# Antibody mutations at the interface with a Streptomyces NfeD-like protein

The target is an NfeD-like C-terminal domain-containing protein from Streptomyces.

Target sequence: MTRGMAEWAHGRTGRTVTWPAPDAYVLVDGVLLRMVPEPPGLPPGTPVIVRHDRARRLPVAQEDTGAAAG

Starting antibody Fv, numbered sequentially along each chain: VH: EVQLVQSGAEVKKPGASVKVSCKASGYTLSDYFMHWVRQAPGQGLEWIGYILPLVDYITYRRKFQGRVTMTADTSTSTVYMELSSLRSEDTAVYYCARHADPSISLEYWGQGTLVTVSS VL: DVQVTQSPSSLSASVGDRVTITCRSSQSTDEYFLPRGLSWYLHKPGKAPQLLIYEVSNRASGVPDRFSGSGSGTDFTLTISSLQPEDFATYYCQQLFFLTVTFGQGTKVEIK

All structures and effects described here are computed predictions, and none was measured.

Trial 1. With the starting design as the reference, what follows from changing heavy-chain Asp101 to Tyr and light-chain Pro35 to Glu? Result: The pair is expected to reduce affinity. In the reference, Asp101 in CDR-H3 grazes target Trp19 and Ala21, while Pro35 in CDR-L1 rests against target Arg34. The variant cannot be placed reliably on the target, so its contacts offer no explanation.

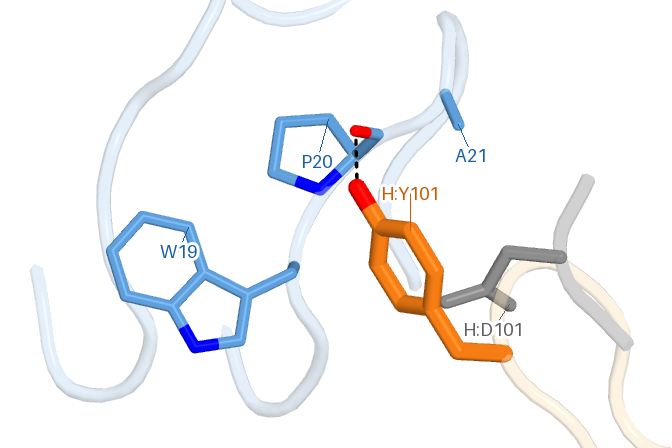
Heavy-chain Asp101 to Tyr, with the old side chain gray, the new one orange, and target Trp19, Pro20 and Ala21 blue. Each close-up shows one of several predicted models, with close polar atoms joined by dashes; the description keeps to bonds found in a majority of the models.

Trial 2. How does the design respond to light-chain Phe33 to Val and Arg36 to Tyr, both in CDR-L1? Result: A large reduction in affinity is expected. Phe33 lies against target Met5, Ala6, Leu33 and Pro59 and shares a backbone hydrogen bond with target Arg34, whereas Arg36 has no stable partner. The smaller valine may cover this nonpolar patch poorly, but the variant's pose is uncertain and either mutation could be responsible.

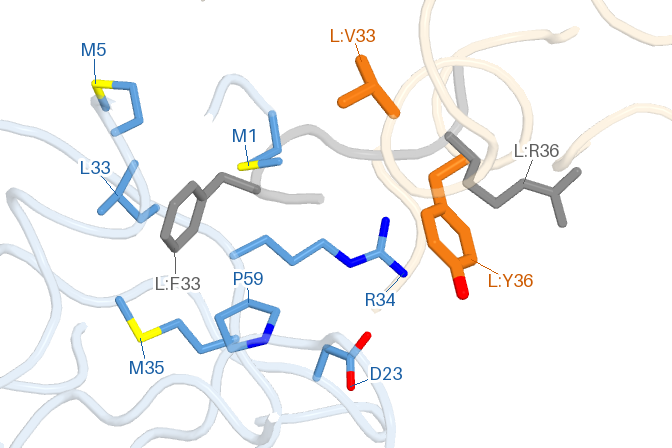
Light-chain Phe33 to Val and Arg36 to Tyr, overlaid on the reference pose near target Met5, Asp23, Leu33 and Arg34.

Trial 3. What do light-chain Tyr32 to Phe and Pro35 to Phe do together? Result: They are expected to reduce affinity. Tyr32 in CDR-L1 contacts target Ala6, His52, Leu58 and Pro59 and hydrogen-bonds to that histidine. Phenylalanine lacks its hydroxyl, and the second mutation adds bulk where proline met target Arg34. With no dependable pose for the variant, the cause stays open.

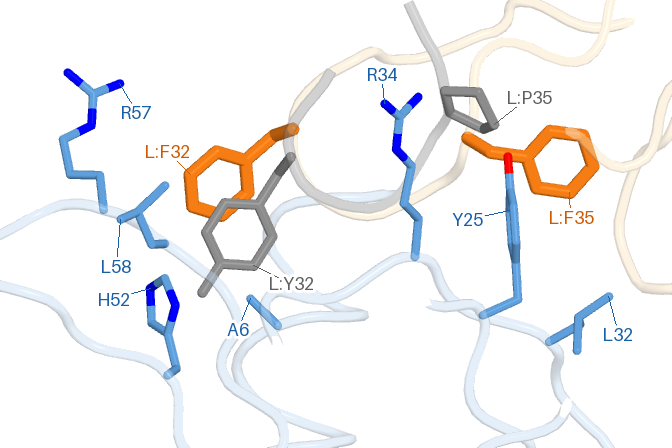
Light-chain Tyr32 to Phe and Pro35 to Phe, near target Ala6, Arg34, His52 and Leu58.

Trial 4. What is the effect of light-chain Leu99 to Ile in CDR-L3? Result: It is expected to enhance affinity, and the variant becomes the reference. Leucine touches target Leu32, while isoleucine settles against target Val31. The two side chains are equal in size and both hydrophobic, so the benefit probably comes from shape.

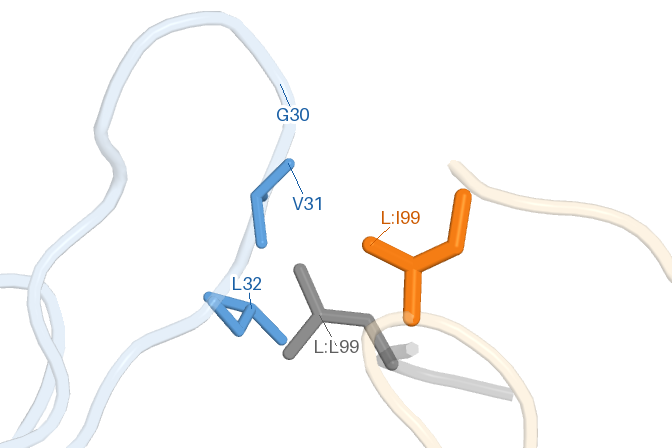
Light-chain Leu99 to Ile beside target Gly30, Val31 and Leu32, with the earlier antibody overlaid on the new pose.

Trial 5. How does heavy-chain Val55 to Ile in CDR-H2 fare? Result: Enhanced affinity is expected, and the mutation is kept. Valine only just reaches target Arg15, whereas isoleucine lies against it, perhaps using its extra carbon to meet the arginine's nonpolar stem. The gain comes even though heavy-chain Phe33 loses contact with target Leu32.

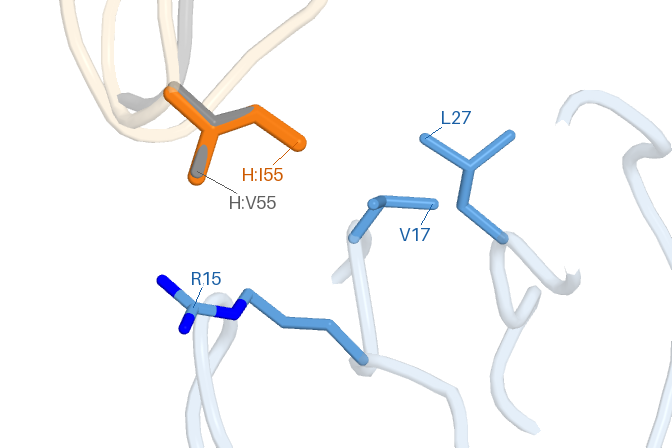
Heavy-chain Val55 to Ile, with target Arg15, Val17 and Leu27.

Trial 6. What comes of heavy-chain Leu54 to Lys in CDR-H2? Result: It is expected to reduce affinity sharply. Leucine's packing against target Pro44 gives way to a hydrogen bond with that residue's backbone. Light-chain Tyr32 also trades target Ala6 and His52 for target Asp23 and Arg34. The new bond seems a poor substitute for nonpolar contact with the proline.

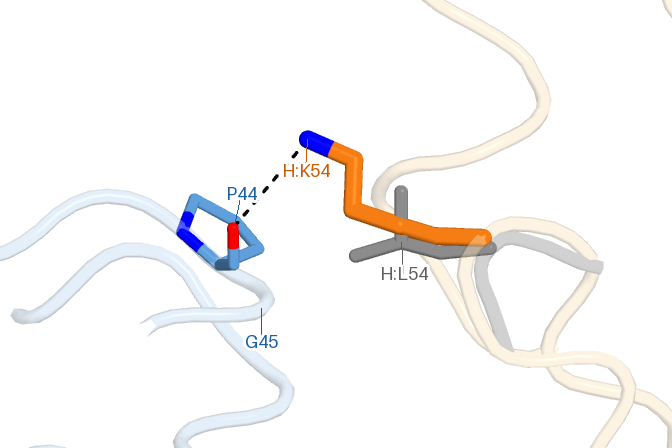
Heavy-chain Leu54 to Lys, with target Pro44 and Gly45.

Trial 7. What does heavy-chain Tyr32 to Leu do in CDR-H1? Result: Affinity is expected to be greatly reduced. Tyrosine leans on target Trp19, but leucine keeps no consistent contact, and neighbouring heavy-chain Asp31 loses its hydrogen bond to the same tryptophan. The aromatic ring probably both covers the indole and helps position the loop.

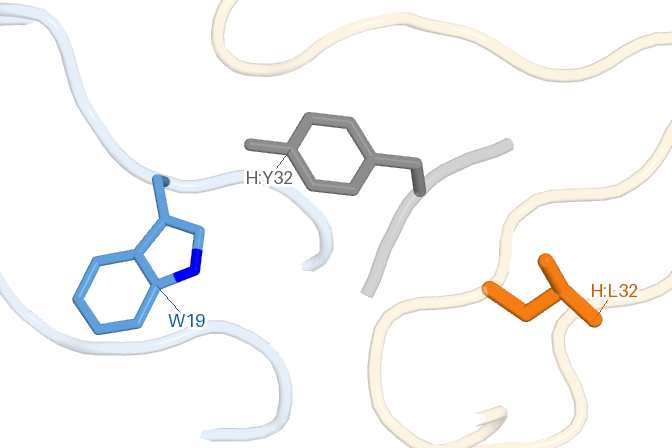
Heavy-chain Tyr32 to Leu, with target Trp19.

Trial 8. How does light-chain Pro35 to Asn compare with the reference? Result: It is expected to reduce affinity substantially. Both residues merely brush target Tyr25 and Arg34, with asparagine also skimming target Leu32. Farther off, light-chain Ile99 loses its packing against target Val31 and Leu32, so the cost may be indirect.

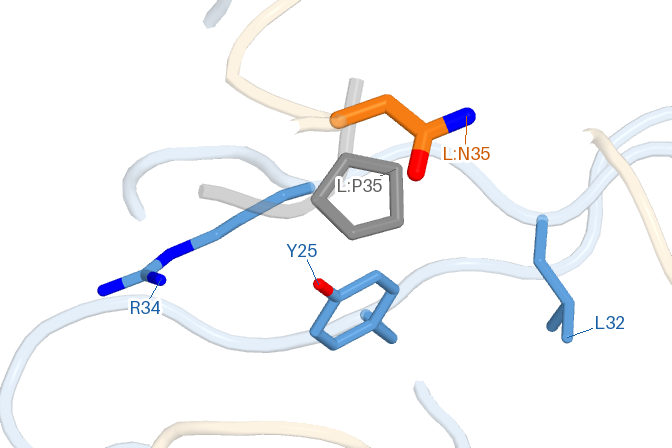
Light-chain Pro35 to Asn, with target Tyr25, Leu32 and Arg34.

Trial 9. What happens with light-chain Phe33 to Leu? Result: Affinity is expected to stay about the same, and the reference keeps phenylalanine. Leucine still meets target Met5, Ala6, Leu33 and Pro59, while giving up target Ala9 and Met35 and the backbone bond to target Arg34. A fairly large hydrophobic side chain appears sufficient here, aromatic or not.

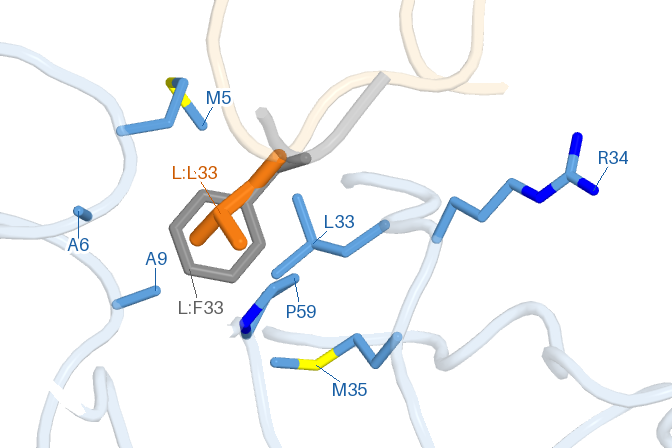
Light-chain Phe33 to Leu, near target Met5, Ala6, Leu33, Arg34 and Pro59.

Trial 10. What follows from heavy-chain Ile55 to Trp? Result: A steep reduction in affinity is expected. The antibody shifts on the target, and the tryptophan sits against target Met5, Ala6, His52, Leu58 and Pro59 instead of Arg15, hydrogen-bonding to the histidine. CDR-H1 loses contacts with target Thr18 and Trp19. The indole may be too bulky for the site isoleucine occupies.

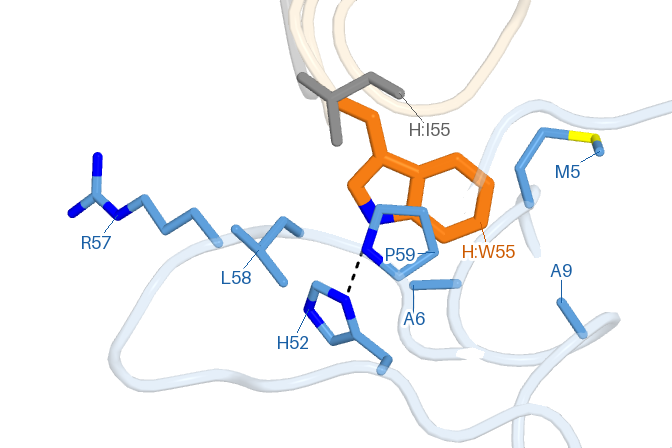
Heavy-chain Ile55 to Trp near target Met5, His52, Leu58 and Pro59, with the earlier antibody overlaid on the new pose.

Trial 11. How do heavy-chain Leu52 to His and Tyr57 to Leu, both in CDR-H2, affect the design? Result: They are expected to enhance affinity, and both enter the reference. Histidine preserves leucine's contact with target Val17 and adds a hydrogen bond to its backbone. Leu57 only grazes target Leu27, where tyrosine rested. Heavy-chain Phe33 moves from target Thr18 to Leu32, and heavy-chain Ile55 gains target Val17. The backbone bond is a plausible contributor, though neither mutation is tested alone.

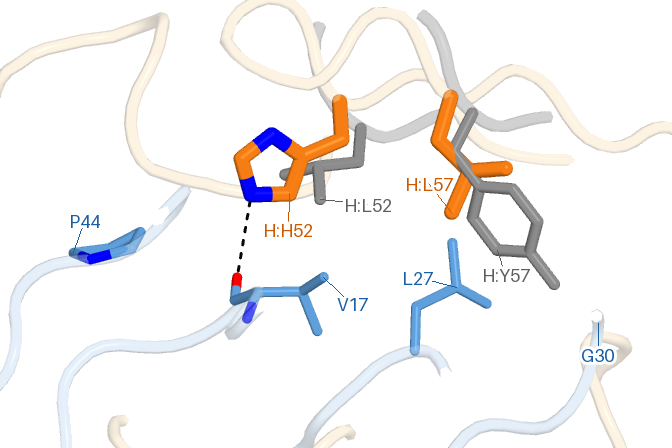
Heavy-chain Leu52 to His and Tyr57 to Leu, with target Val17, Leu27, Gly30 and Pro44.

Trial 12. What is the effect of heavy-chain His99 to Asn with light-chain Arg36 to Gln? Result: Enhanced affinity is expected, and both are carried forward. In CDR-H3, Asn99 touches target Thr18 more lightly than histidine did. Arg36 has a salt bridge to target Asp23 in the reference, but also presses against the positively charged target Arg34; neutral glutamine just skims target Tyr25. Relief of repulsion may outweigh the lost salt bridge, although the two mutations' shares are unknown.

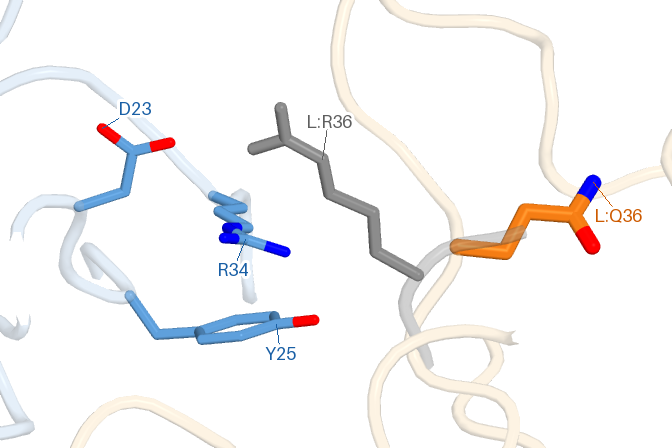
Light-chain Arg36 to Gln, with target Asp23, Tyr25 and Arg34.

Trial 13. How does light-chain Pro35 to Tyr fare? Result: It is expected to enhance affinity and joins the reference. Proline by now hardly reaches target Arg34. Tyrosine lies against target Arg34 and Leu58 and hydrogen-bonds to target Arg57, suggesting that its long, flat side chain covers surface that proline leaves open.

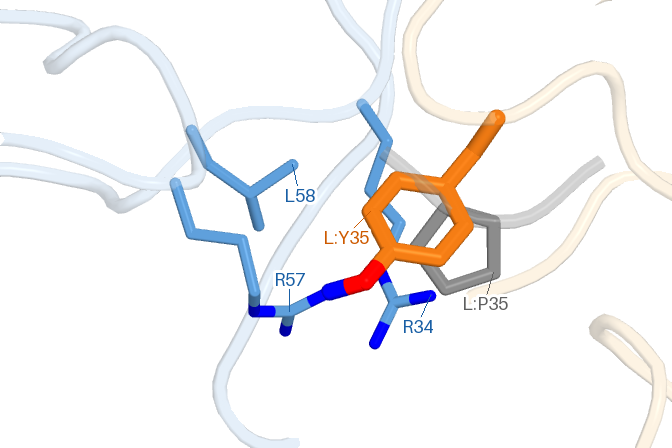
Light-chain Pro35 to Tyr, with target Arg34, Arg57 and Leu58.

Trial 14. What does heavy-chain Ile55 to Asp do? Result: It is expected to reduce affinity greatly. Isoleucine fits against target Arg15 and Val17, while aspartate makes only glancing contact with the arginine and forms no salt bridge despite its opposite charge. Heavy-chain Leu54 also slips from target Pro44 to Gly45. This site seems to reward a medium-sized nonpolar side chain.

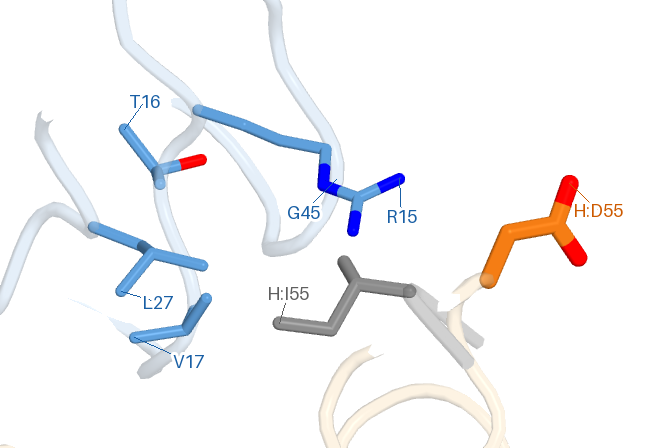
Heavy-chain Ile55 to Asp, near target Arg15, Val17 and Gly45.

Trial 15. What comes of heavy-chain Tyr32 to Asn with light-chain Leu96 to Met? Result: Much reduced affinity is expected. Asn32 gives up target Trp19 and scarcely touches target Thr18. In CDR-L3, Met96 keeps leucine's contact with target Leu32 but loses target Tyr25, which also parts from light-chain Glu55. Trial 7 suggests that removing the heavy-chain ring is costly, but both mutations may contribute.

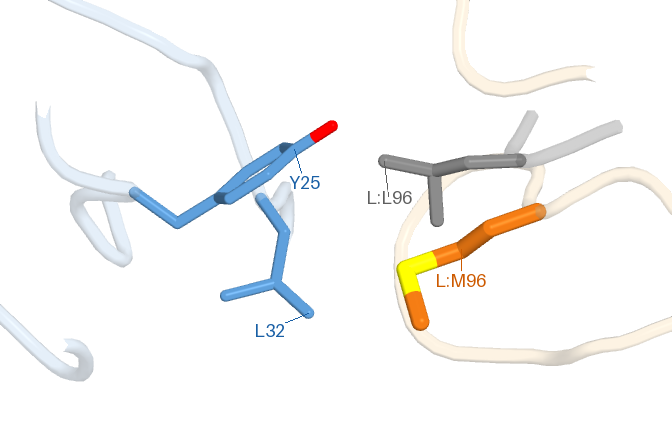
Light-chain Leu96 to Met, with target Tyr25 and Leu32.

Trial 16. How does the design respond to heavy-chain Leu54 to Thr and Pro102 to Trp? Result: The pair is expected to reduce affinity strongly. The shorter threonine keeps only a faint contact with target Pro44. In CDR-H3, Pro102 sits against target Pro20 and Ala21 and hydrogen-bonds through its backbone to target Thr18; tryptophan retains just the alanine contact. Either loss could account for the outcome.

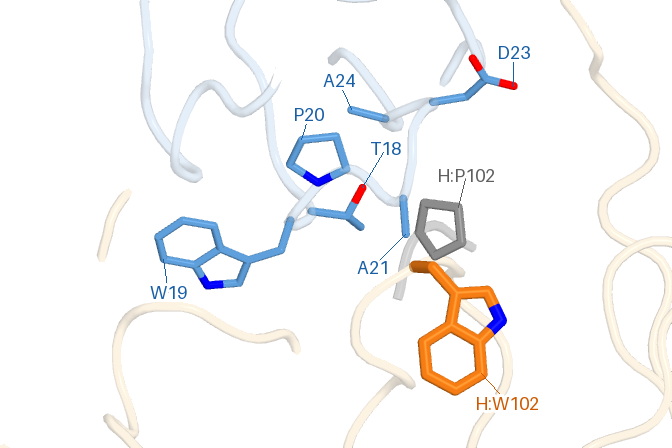
Heavy-chain Pro102 to Trp, near target Thr18, Trp19, Pro20 and Ala21.

Trial 17. What happens with light-chain Phe33 to Leu and Tyr35 to Phe? Result: Affinity is expected to be essentially unchanged, so the reference stands. Position 33 loses target Met5 and Leu33, and position 35 loses target Arg34, Arg57 and Leu58, with neither finding a lasting replacement. Light-chain Glu55 gains packing against target Arg34, but the contacts do not explain why the losses cost so little.

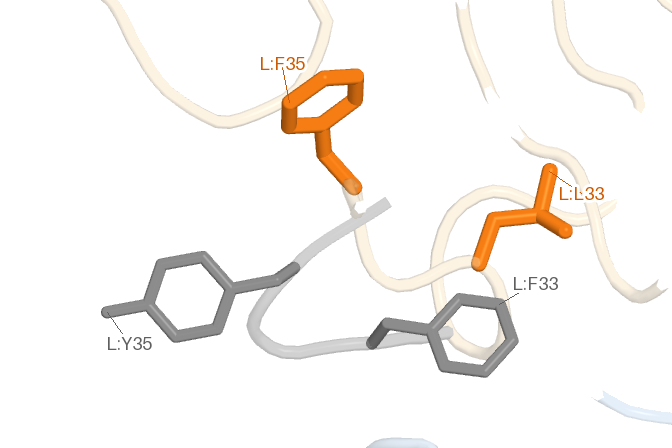
Light-chain Phe33 to Leu and Tyr35 to Phe, with the earlier antibody overlaid on the new pose and no target residue near enough to draw.

The best design overall is the reference set in trial 13, which is expected to have greatly enhanced affinity over the start and has a confidently predicted interface. It carries heavy-chain Leu52 to His, Val55 to Ile, Tyr57 to Leu and His99 to Asn, with light-chain Pro35 to Tyr, Arg36 to Gln and Leu99 to Ile.

Final sequence: VH: EVQLVQSGAEVKKPGASVKVSCKASGYTLSDYFMHWVRQAPGQGLEWIGYIHPLIDLITYRRKFQGRVTMTADTSTSTVYMELSSLRSEDTAVYYCARNADPSISLEYWGQGTLVTVSS VL: DVQVTQSPSSLSASVGDRVTITCRSSQSTDEYFLYQGLSWYLHKPGKAPQLLIYEVSNRASGVPDRFSGSGSGTDFTLTISSLQPEDFATYYCQQLFFITVTFGQGTKVEIK

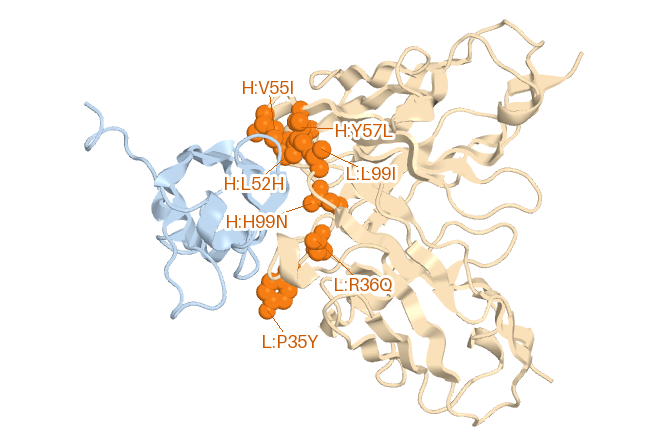
The whole final complex, with the target pale blue, the antibody pale orange and the side chains that differ from the start as orange spheres.

In the heavy chain, the predictions favor an aromatic Tyr32 and a hydrogen-bonding Asp31 at target Trp19, with medium-sized hydrophobic residues in CDR-H2: Leu54 on target Pro44, and Ile55 on target Arg15 and Val17. Heavy-chain His52 and Pro102 add hydrogen bonds to target Val17 and Thr18, though neither is tested in isolation.

In the light chain, they favor an aromatic residue at position 35, whose hydroxyl appears dispensable, and phenylalanine or leucine at 33. Nonpolar Leu96, Phe98 and Ile99 cover target Tyr25 and Gly30 to Leu32. Target Arg34 pairs with acidic light-chain Glu55 and may prefer a neutral neighbour at light-chain 36.

The predictions argue against removing the ring at heavy-chain 32, or placing lysine at heavy-chain 54, aspartate or tryptophan at heavy-chain 55, or asparagine at light-chain 35. On this target, a new polar group seems most useful when the existing packing is preserved.